The target is a bacterial DUF3795 domain-containing protein: MRNMIAYCGLDCEKCDAYLATINDDQALREKTAKLWAELNNAPILPEHINCEGCRVDGIKTVHCDSLCGIRQCALKKDVETCGDCPDMESCQTVGEIISNNPDALKNLRG

The starting nanobody, numbered sequentially rather than by an antibody scheme, is: QVQLVESGGGMVQPGGSLRLSCAASGFTFSNYYMSWVRRAPGKGPEWVSVINKGGDTTIYADSVEGRFTISRDNAKNTLYLQMNSLKPEDTALYYCARLLFYYFYHSYDYWGQGTQVTVSS

All structures and outcomes described here are computed predictions, not measurements, and real binding may differ.

Engineered into the starting design, the I59H mutation greatly loosens predicted binding to the target. The binder's Ile59, in CDR2, rests against Leu35, Glu38 and Leu39 on a target helix, and with histidine there the binder has no reliable placement. A polar ring is probably a poor substitute for an aliphatic side chain against these leucines. The starting design remains the running best.

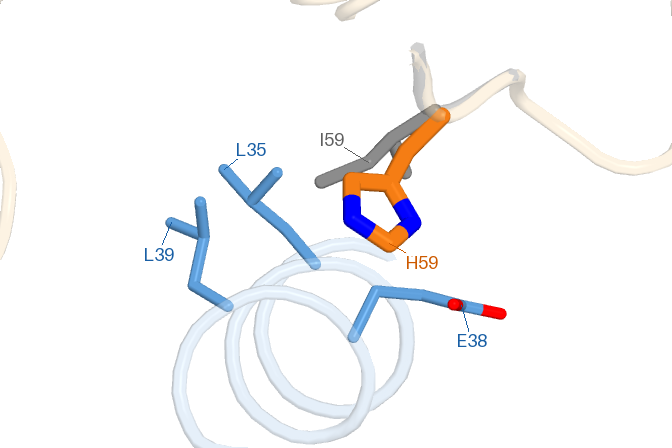
The I59H variant laid onto the earlier design's pose, with the old side chain gray, the new one orange, and target residues Leu35, Glu38 and Leu39 blue. Each close-up shows one of several predicted models, with close polar atoms joined by dashes; the text follows the consensus of the predictions, so the two can differ.

With I59S and Y105H together, the binder is predicted to fall far short of the running best. Its Tyr105, in CDR3, lies against the target's Leu10, Asp11 and Cys15 and hydrogen-bonds to the Asp11 backbone. The variant yields no trustworthy complex. Both mutations shrink a side chain at the interface, so lost nonpolar contact is plausible at either site.

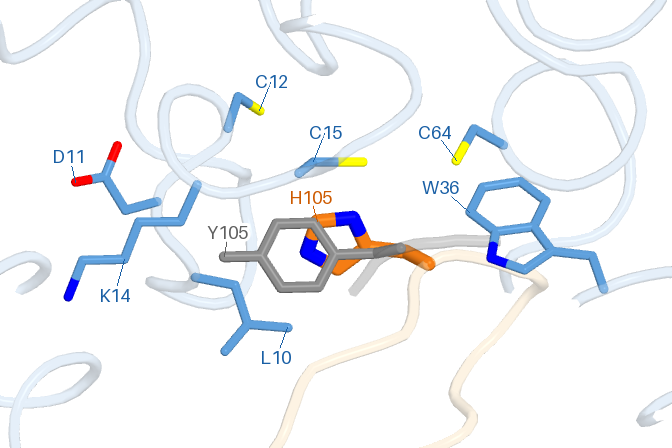
Y105H among target residues including Leu10, Asp11 and Cys15.

If the binder undergoes Y105I alone, its complex with the target is expected to form much less readily. Isoleucine is hydrophobic, but it cannot reproduce the tyrosine's hydrogen bond to the target's Asp11 backbone, and no clear binding mode emerges. This pocket seems to need the flat ring, the hydroxyl or both.

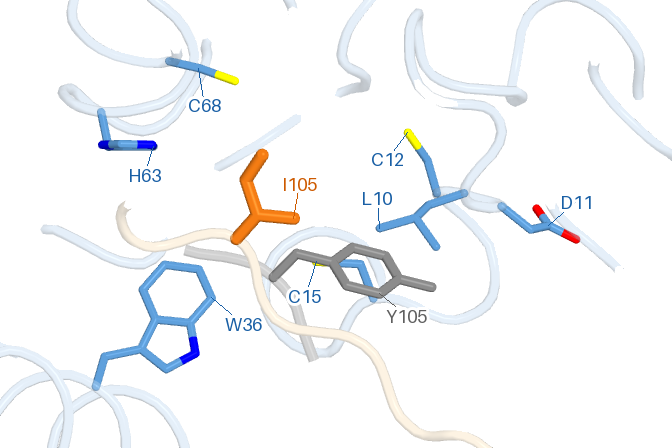
Y105I with nearby target residues, including Leu10, Asp11, Cys15 and Trp36.

Introduced together, Y102I and Y110K sharply weaken modelled binding. The binder's Tyr102 covers the target's Ile70 and Ile97, whereas its Tyr110 only grazes the target's Asp103. The new side chains cannot be placed with confidence. Removing an aromatic ring from the isoleucine patch is a likely cause, although the lysine's contribution cannot be separated.

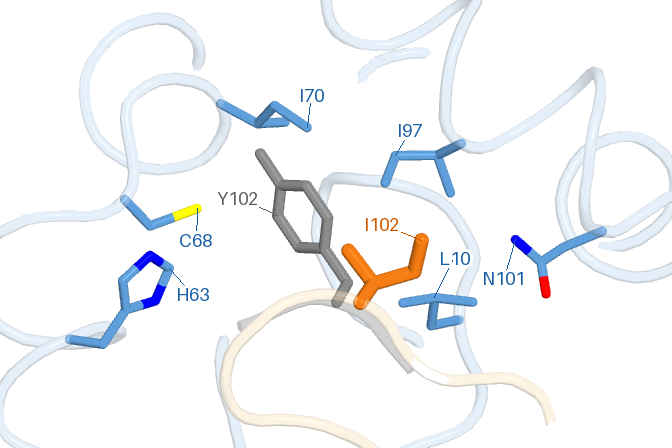
Y102I beside target residues including Ile70, Ile97 and Asn101.

Carrying S107Q, the binder underperforms the running best by a wide predicted margin. Its small Ser107 fits against the target's Lys14, and the glutamine variant has no dependable docking position. There may be too little room for a longer side chain at this point in CDR3.

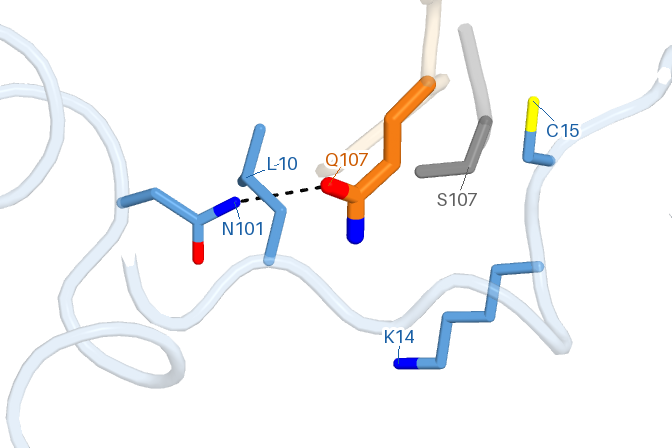
S107Q with the target's Leu10, Lys14, Cys15 and Asn101.

With Y105W, the complex is expected to assemble far less readily. How the tryptophan would sit is uncertain. It keeps an aromatic surface but is bulkier than tyrosine and lacks its hydroxyl, which suggests that the site around the target's Leu10, Asp11 and Cys15 selects for shape and hydrogen-bond geometry, and that aromatic character alone is not enough.

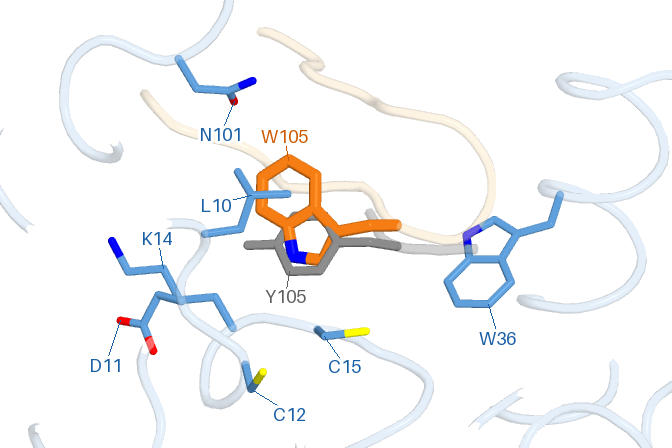
Y105W amid target residues including Leu10, Asp11, Lys14 and Cys15.

Placed in the running best, the H106K mutation severely loosens computed binding. The binder's His106 pairs backbone to backbone with the target's Asp16, hydrogen-bonds to Asp16 and Trp36, and nestles against these residues, Thr32 and Leu35. No convincing complex is found with lysine. Although its charge might suit an aspartate, a flexible chain probably cannot replace a compact ring that both fills space and directs hydrogen bonds.

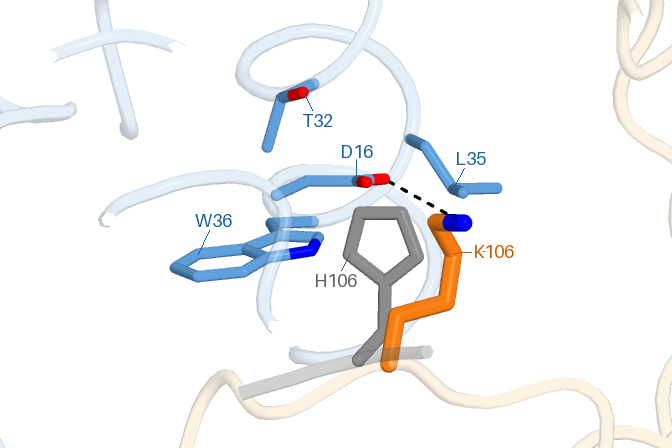
H106K with the target's Asp16, Thr32, Leu35 and Trp36.

The variant combining Y32S and V50Y fares far worse than the running best in the predictions. Beforehand, the binder's Tyr32 in CDR1 hydrogen-bonds to the backbone of the target's Asn100, and its Val50 in CDR2 touches the target's Leu35. Afterward, the arrangement is unresolved. Tyrosine may be too large for the valine's space against the helix, but either mutation could be responsible.

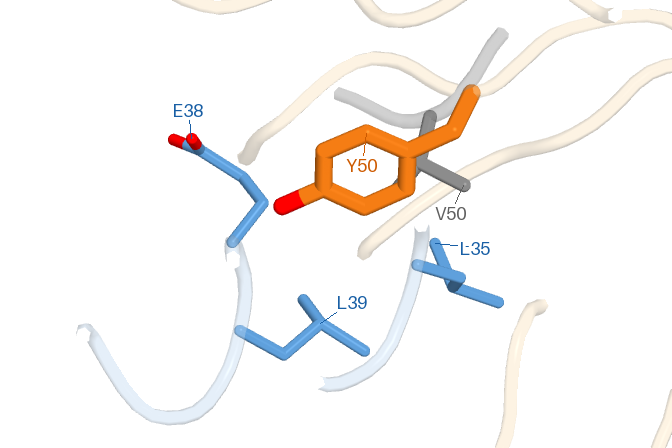
V50Y next to the target's Leu35, Glu38 and Leu39.

If the binder takes on both F104Y and Y105H, the modelled complex forms much less readily. The binder's Phe104 sits among the target's Trp36, Asn40, Ile44, Thr61 and His63, and the variant settles into no credible orientation. An added hydroxyl might crowd that pocket. However, the single mutations at binder position 105 suggest that losing Tyr105 could be enough to explain the result.

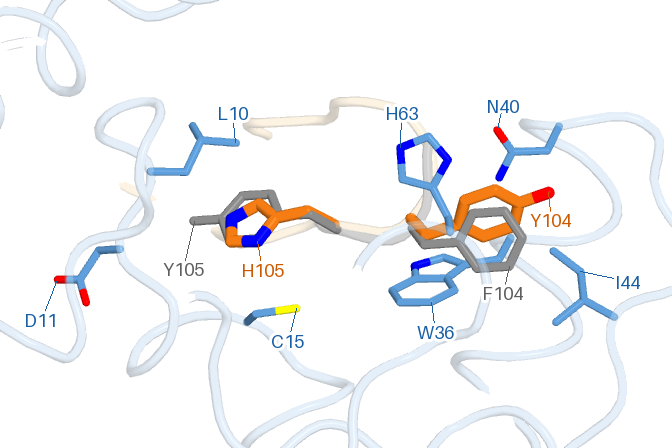
F104Y and Y105H with target residues including Leu10, Asp11, Trp36 and His63.

Built into the running best, H106Y and S107Q greatly reduce predicted affinity. The pair replaces the histidine bonded to the target's Asp16 and Trp36 and the serine beside its Lys14, leaving the new contacts undetermined. Because S107Q is already very damaging alone, this variant says little about tyrosine at binder position 106.

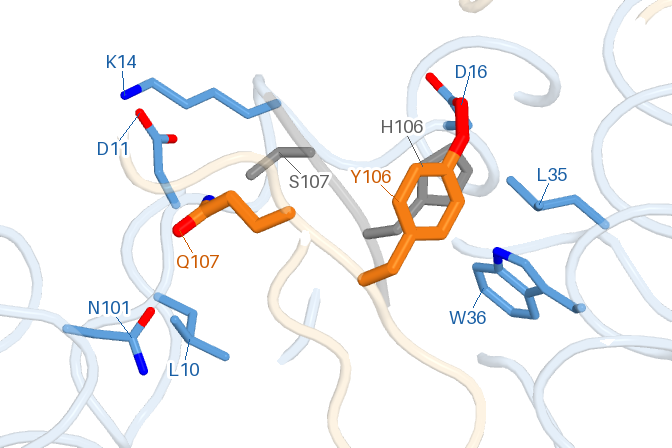
H106Y and S107Q with target residues including Lys14, Asp16, Leu35 and Trp36.

With F104R, the binder is computed to trail the running best badly. Arginine puts a long, charged side chain where phenylalanine meets the target's Trp36 and Ile44, and the binder can no longer be positioned reliably. The cost of burying a charge in this partly nonpolar pocket is a reasonable explanation.

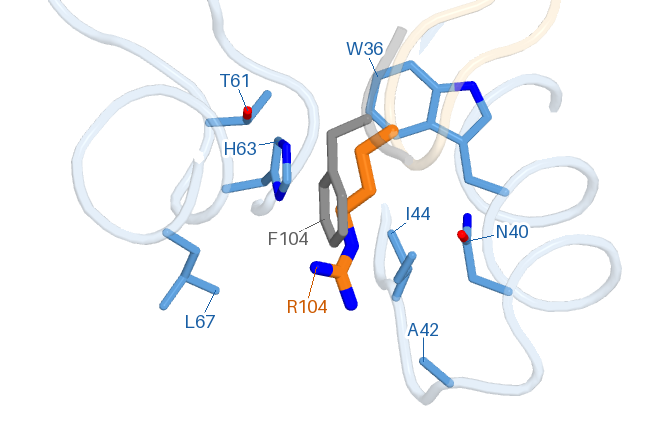
F104R among target residues including Trp36, Asn40, Ile44, Thr61 and His63.

If the binder undergoes Y32L, its complex is expected to form more readily. The tyrosine's hydrogen bond to the backbone of the target's Asn100 disappears, and leucine only brushes that residue. The bond therefore appears dispensable, but the contacts do not explain the gain. Y32L is carried forward into the new running best.

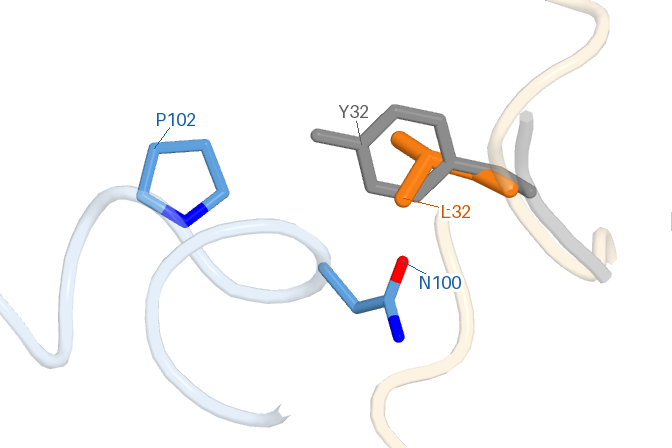
Y32L beside the target's Asn100 and Pro102.

Added to this running best, K53Y and R98P drastically weaken predicted binding. Neither the binder's Lys53 in CDR2 nor its Arg98 at the base of CDR3 has a persistent target contact at this stage, yet the variant lacks a well-defined complex. The effect may be indirect: proline restricts the backbone and could distort CDR3. A contribution from the tyrosine cannot be excluded.

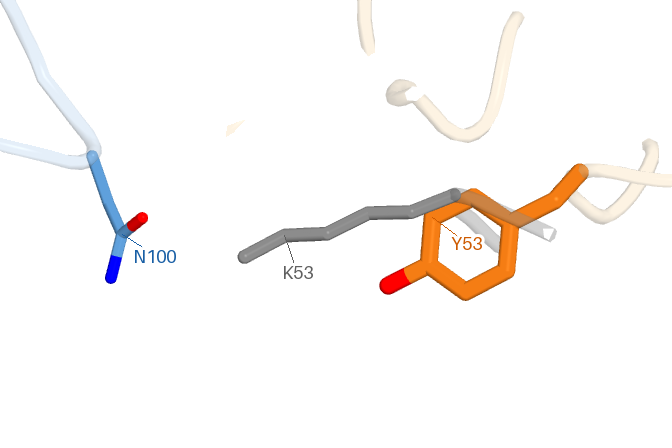
K53Y with the target's Asn100.

Carrying Y33M and F104H, the binder outperforms the running best in the predictions. Its Met33 leans on the target's Leu39, as Tyr33 does before the change. Its His104 keeps the phenylalanine's packing against the target's Trp36, Ile44, Thr61 and His63, gives up the contact with Asn40, and gains a hydrogen bond to Thr61. A small polar ring plausibly suits this mixed pocket, although neither mutation is tested alone. Both are carried forward.

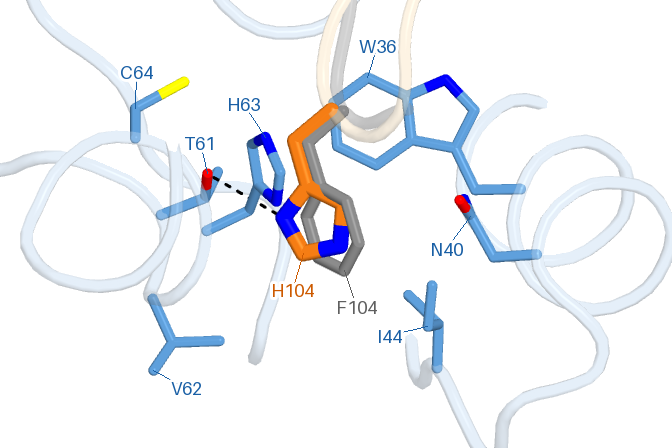
F104H among target residues including Trp36, Ile44, Thr61 and His63.

With Y105N, the complex is predicted to form far less readily. Asparagine can make hydrogen bonds, but it is probably too short to reach the target's Asp11 backbone while covering Leu10 and Cys15 as tyrosine does. No reliable bound structure results, as with the other replacements of the binder's Tyr105.

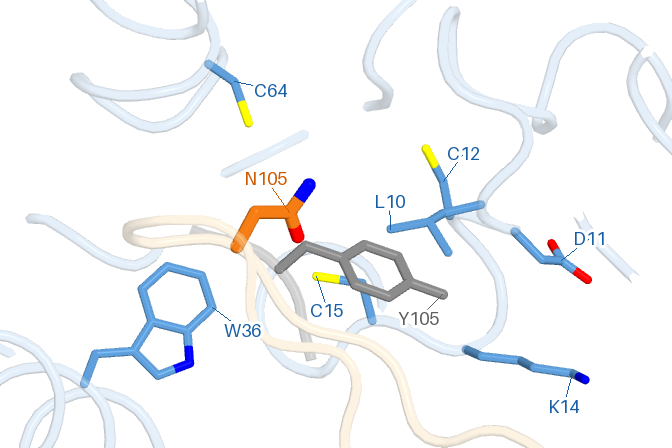
Y105N with target residues including Leu10, Asp11, Cys12 and Cys15.

Engineered into the running best, the Y108W mutation tightens modelled binding. The binder's Tyr108, in CDR3, makes only glancing contact with the target's Asp16, whereas tryptophan hydrogen-bonds to Asp16 and also lies against Leu35. An indole offers both an NH donor and a broad nonpolar face, which seems well matched to an acid beside a leucine. Y108W joins the running best.

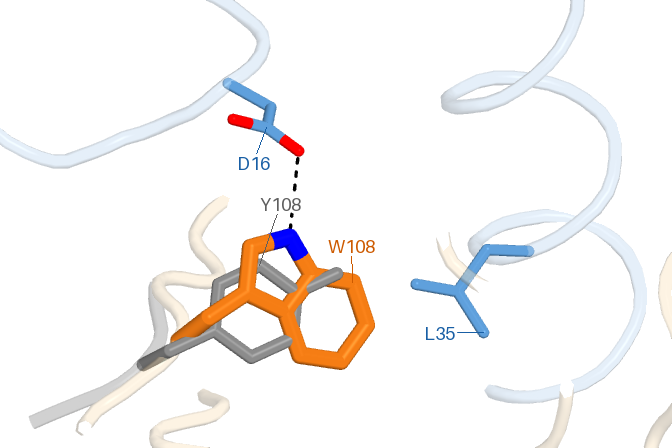
Y108W with the target's Asp16 and Leu35.

With W108M, the binder is expected to perform far below the running best. Methionine is hydrophobic, but it has neither a side-chain donor for the target's Asp16 nor a flat ring to lay on Leu35, and the variant's position on the target is uncertain. Since both tyrosine and tryptophan support a predicted complex, this position appears to prefer an aromatic side chain bearing a donor.

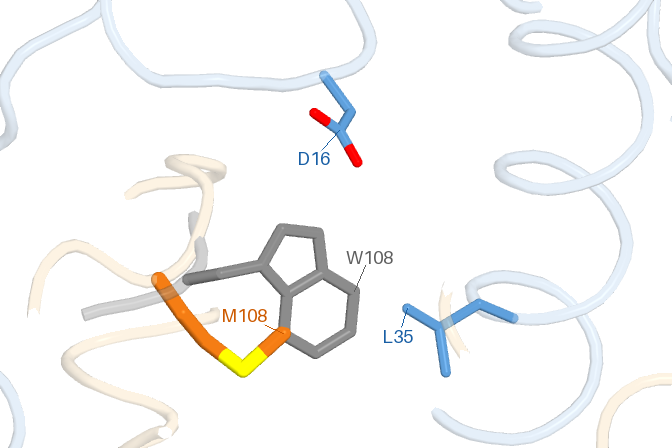
The W108M variant laid onto the earlier design's pose, with the target's Asp16 and Leu35.

If the binder undergoes L32F and L99R, its computed complex forms much less readily. Its Leu32 only skims the target's Asn100, and its Leu99 in CDR3 scarcely reaches the target's Leu39. The variant cannot be docked with confidence, and such slight contacts do not account for so large a loss. Added bulk or charge might disturb the binder's own loops.

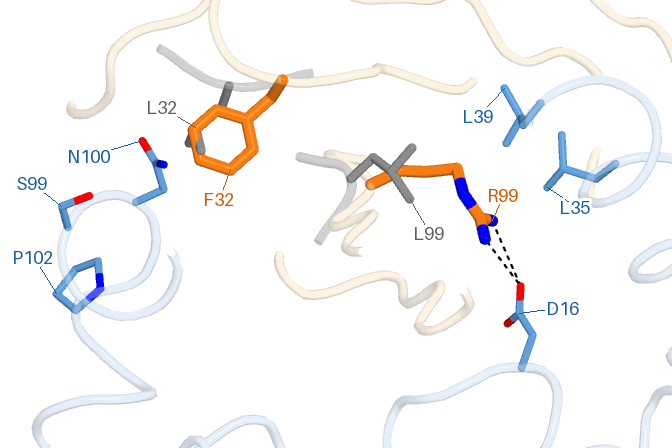
L32F and L99R with target residues including Leu35, Leu39, Asn100 and Pro102.

Introduced into the running best, I59V and F101Y leave predicted binding about the same. The binder's Val59 still meets the target's Leu35 and Glu38 but no longer reaches Leu39. Its Tyr101 keeps the phenylalanine's contact with the target's Leu39 and gains a hydrogen bond to Asn40, while a backbone hydrogen bond to the target's Asn101 is lost. The changes may offset each other, or each may matter little. Neither is carried forward.

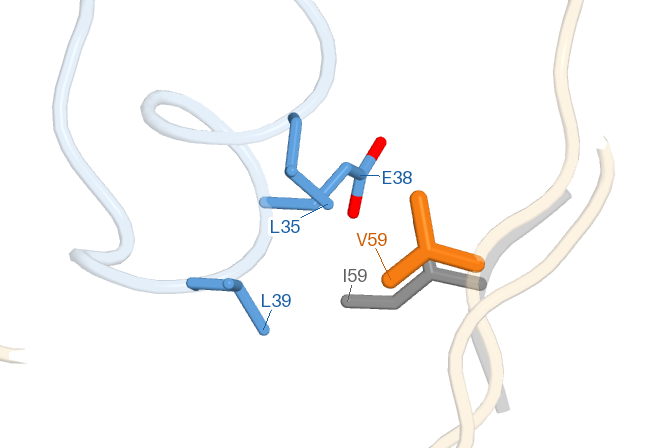
I59V against the target's Leu35, Glu38 and Leu39.

The best design overall carries Y32L, Y33M, F104H and Y108W. It ranks far above the starting design in the predictions, and its interface is modelled with moderate confidence. Its sequence is: QVQLVESGGGMVQPGGSLRLSCAASGFTFSNLMMSWVRRAPGKGPEWVSVINKGGDTTIYADSVEGRFTISRDNAKNTLYLQMNSLKPEDTALYYCARLLFYYHYHSWDYWGQGTQVTVSS

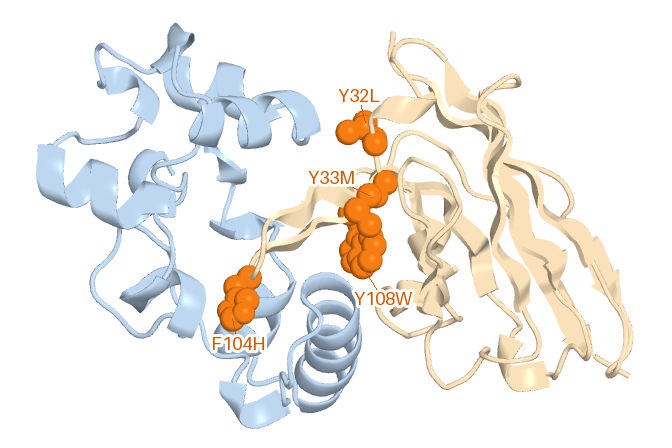
The whole final complex, with the target pale blue, the binder pale orange, and the side chains that differ from the start as orange spheres.

Against this target, the predictions favor a CDR3 rich in rings, several of them with a well-placed hydrogen-bonding group. The binder's Tyr105 fits the target's Leu10, Asp11 and Cys15, while its His106 and Trp108 both engage the target's Asp16 and Leu35. Binder position 104 suits a compact ring, and in the best design a histidine there bonds to the target's Thr61. The binder's Tyr102 covers the target's Ile70 and Ile97, its Tyr103 meets the target's Asn40 and His63, and its position 107 does better with a small serine than with glutamine.

Outside CDR3, the favored design lays the nonpolar side chains of Met33, Trp47, Val50 and Ile59 along the target helix bearing Leu35 and Leu39. The binder's framework adds salt bridges, from Glu46 to the target's Lys31 and from Asp62 and Glu65 to the target's Lys34, although no variant tests them. Leucine is preferred to tyrosine at binder position 32, and conservative changes at 59 and 101 are tolerated together.

The predictions argue against replacing the binder's Tyr105, putting long positive side chains at 104 or 106, lengthening 107, removing the ring at 108, or placing histidine at 59. Changes at 98 and 99, near the base of CDR3, also deserve caution despite their minimal contact with the target, though that evidence comes only from paired mutations.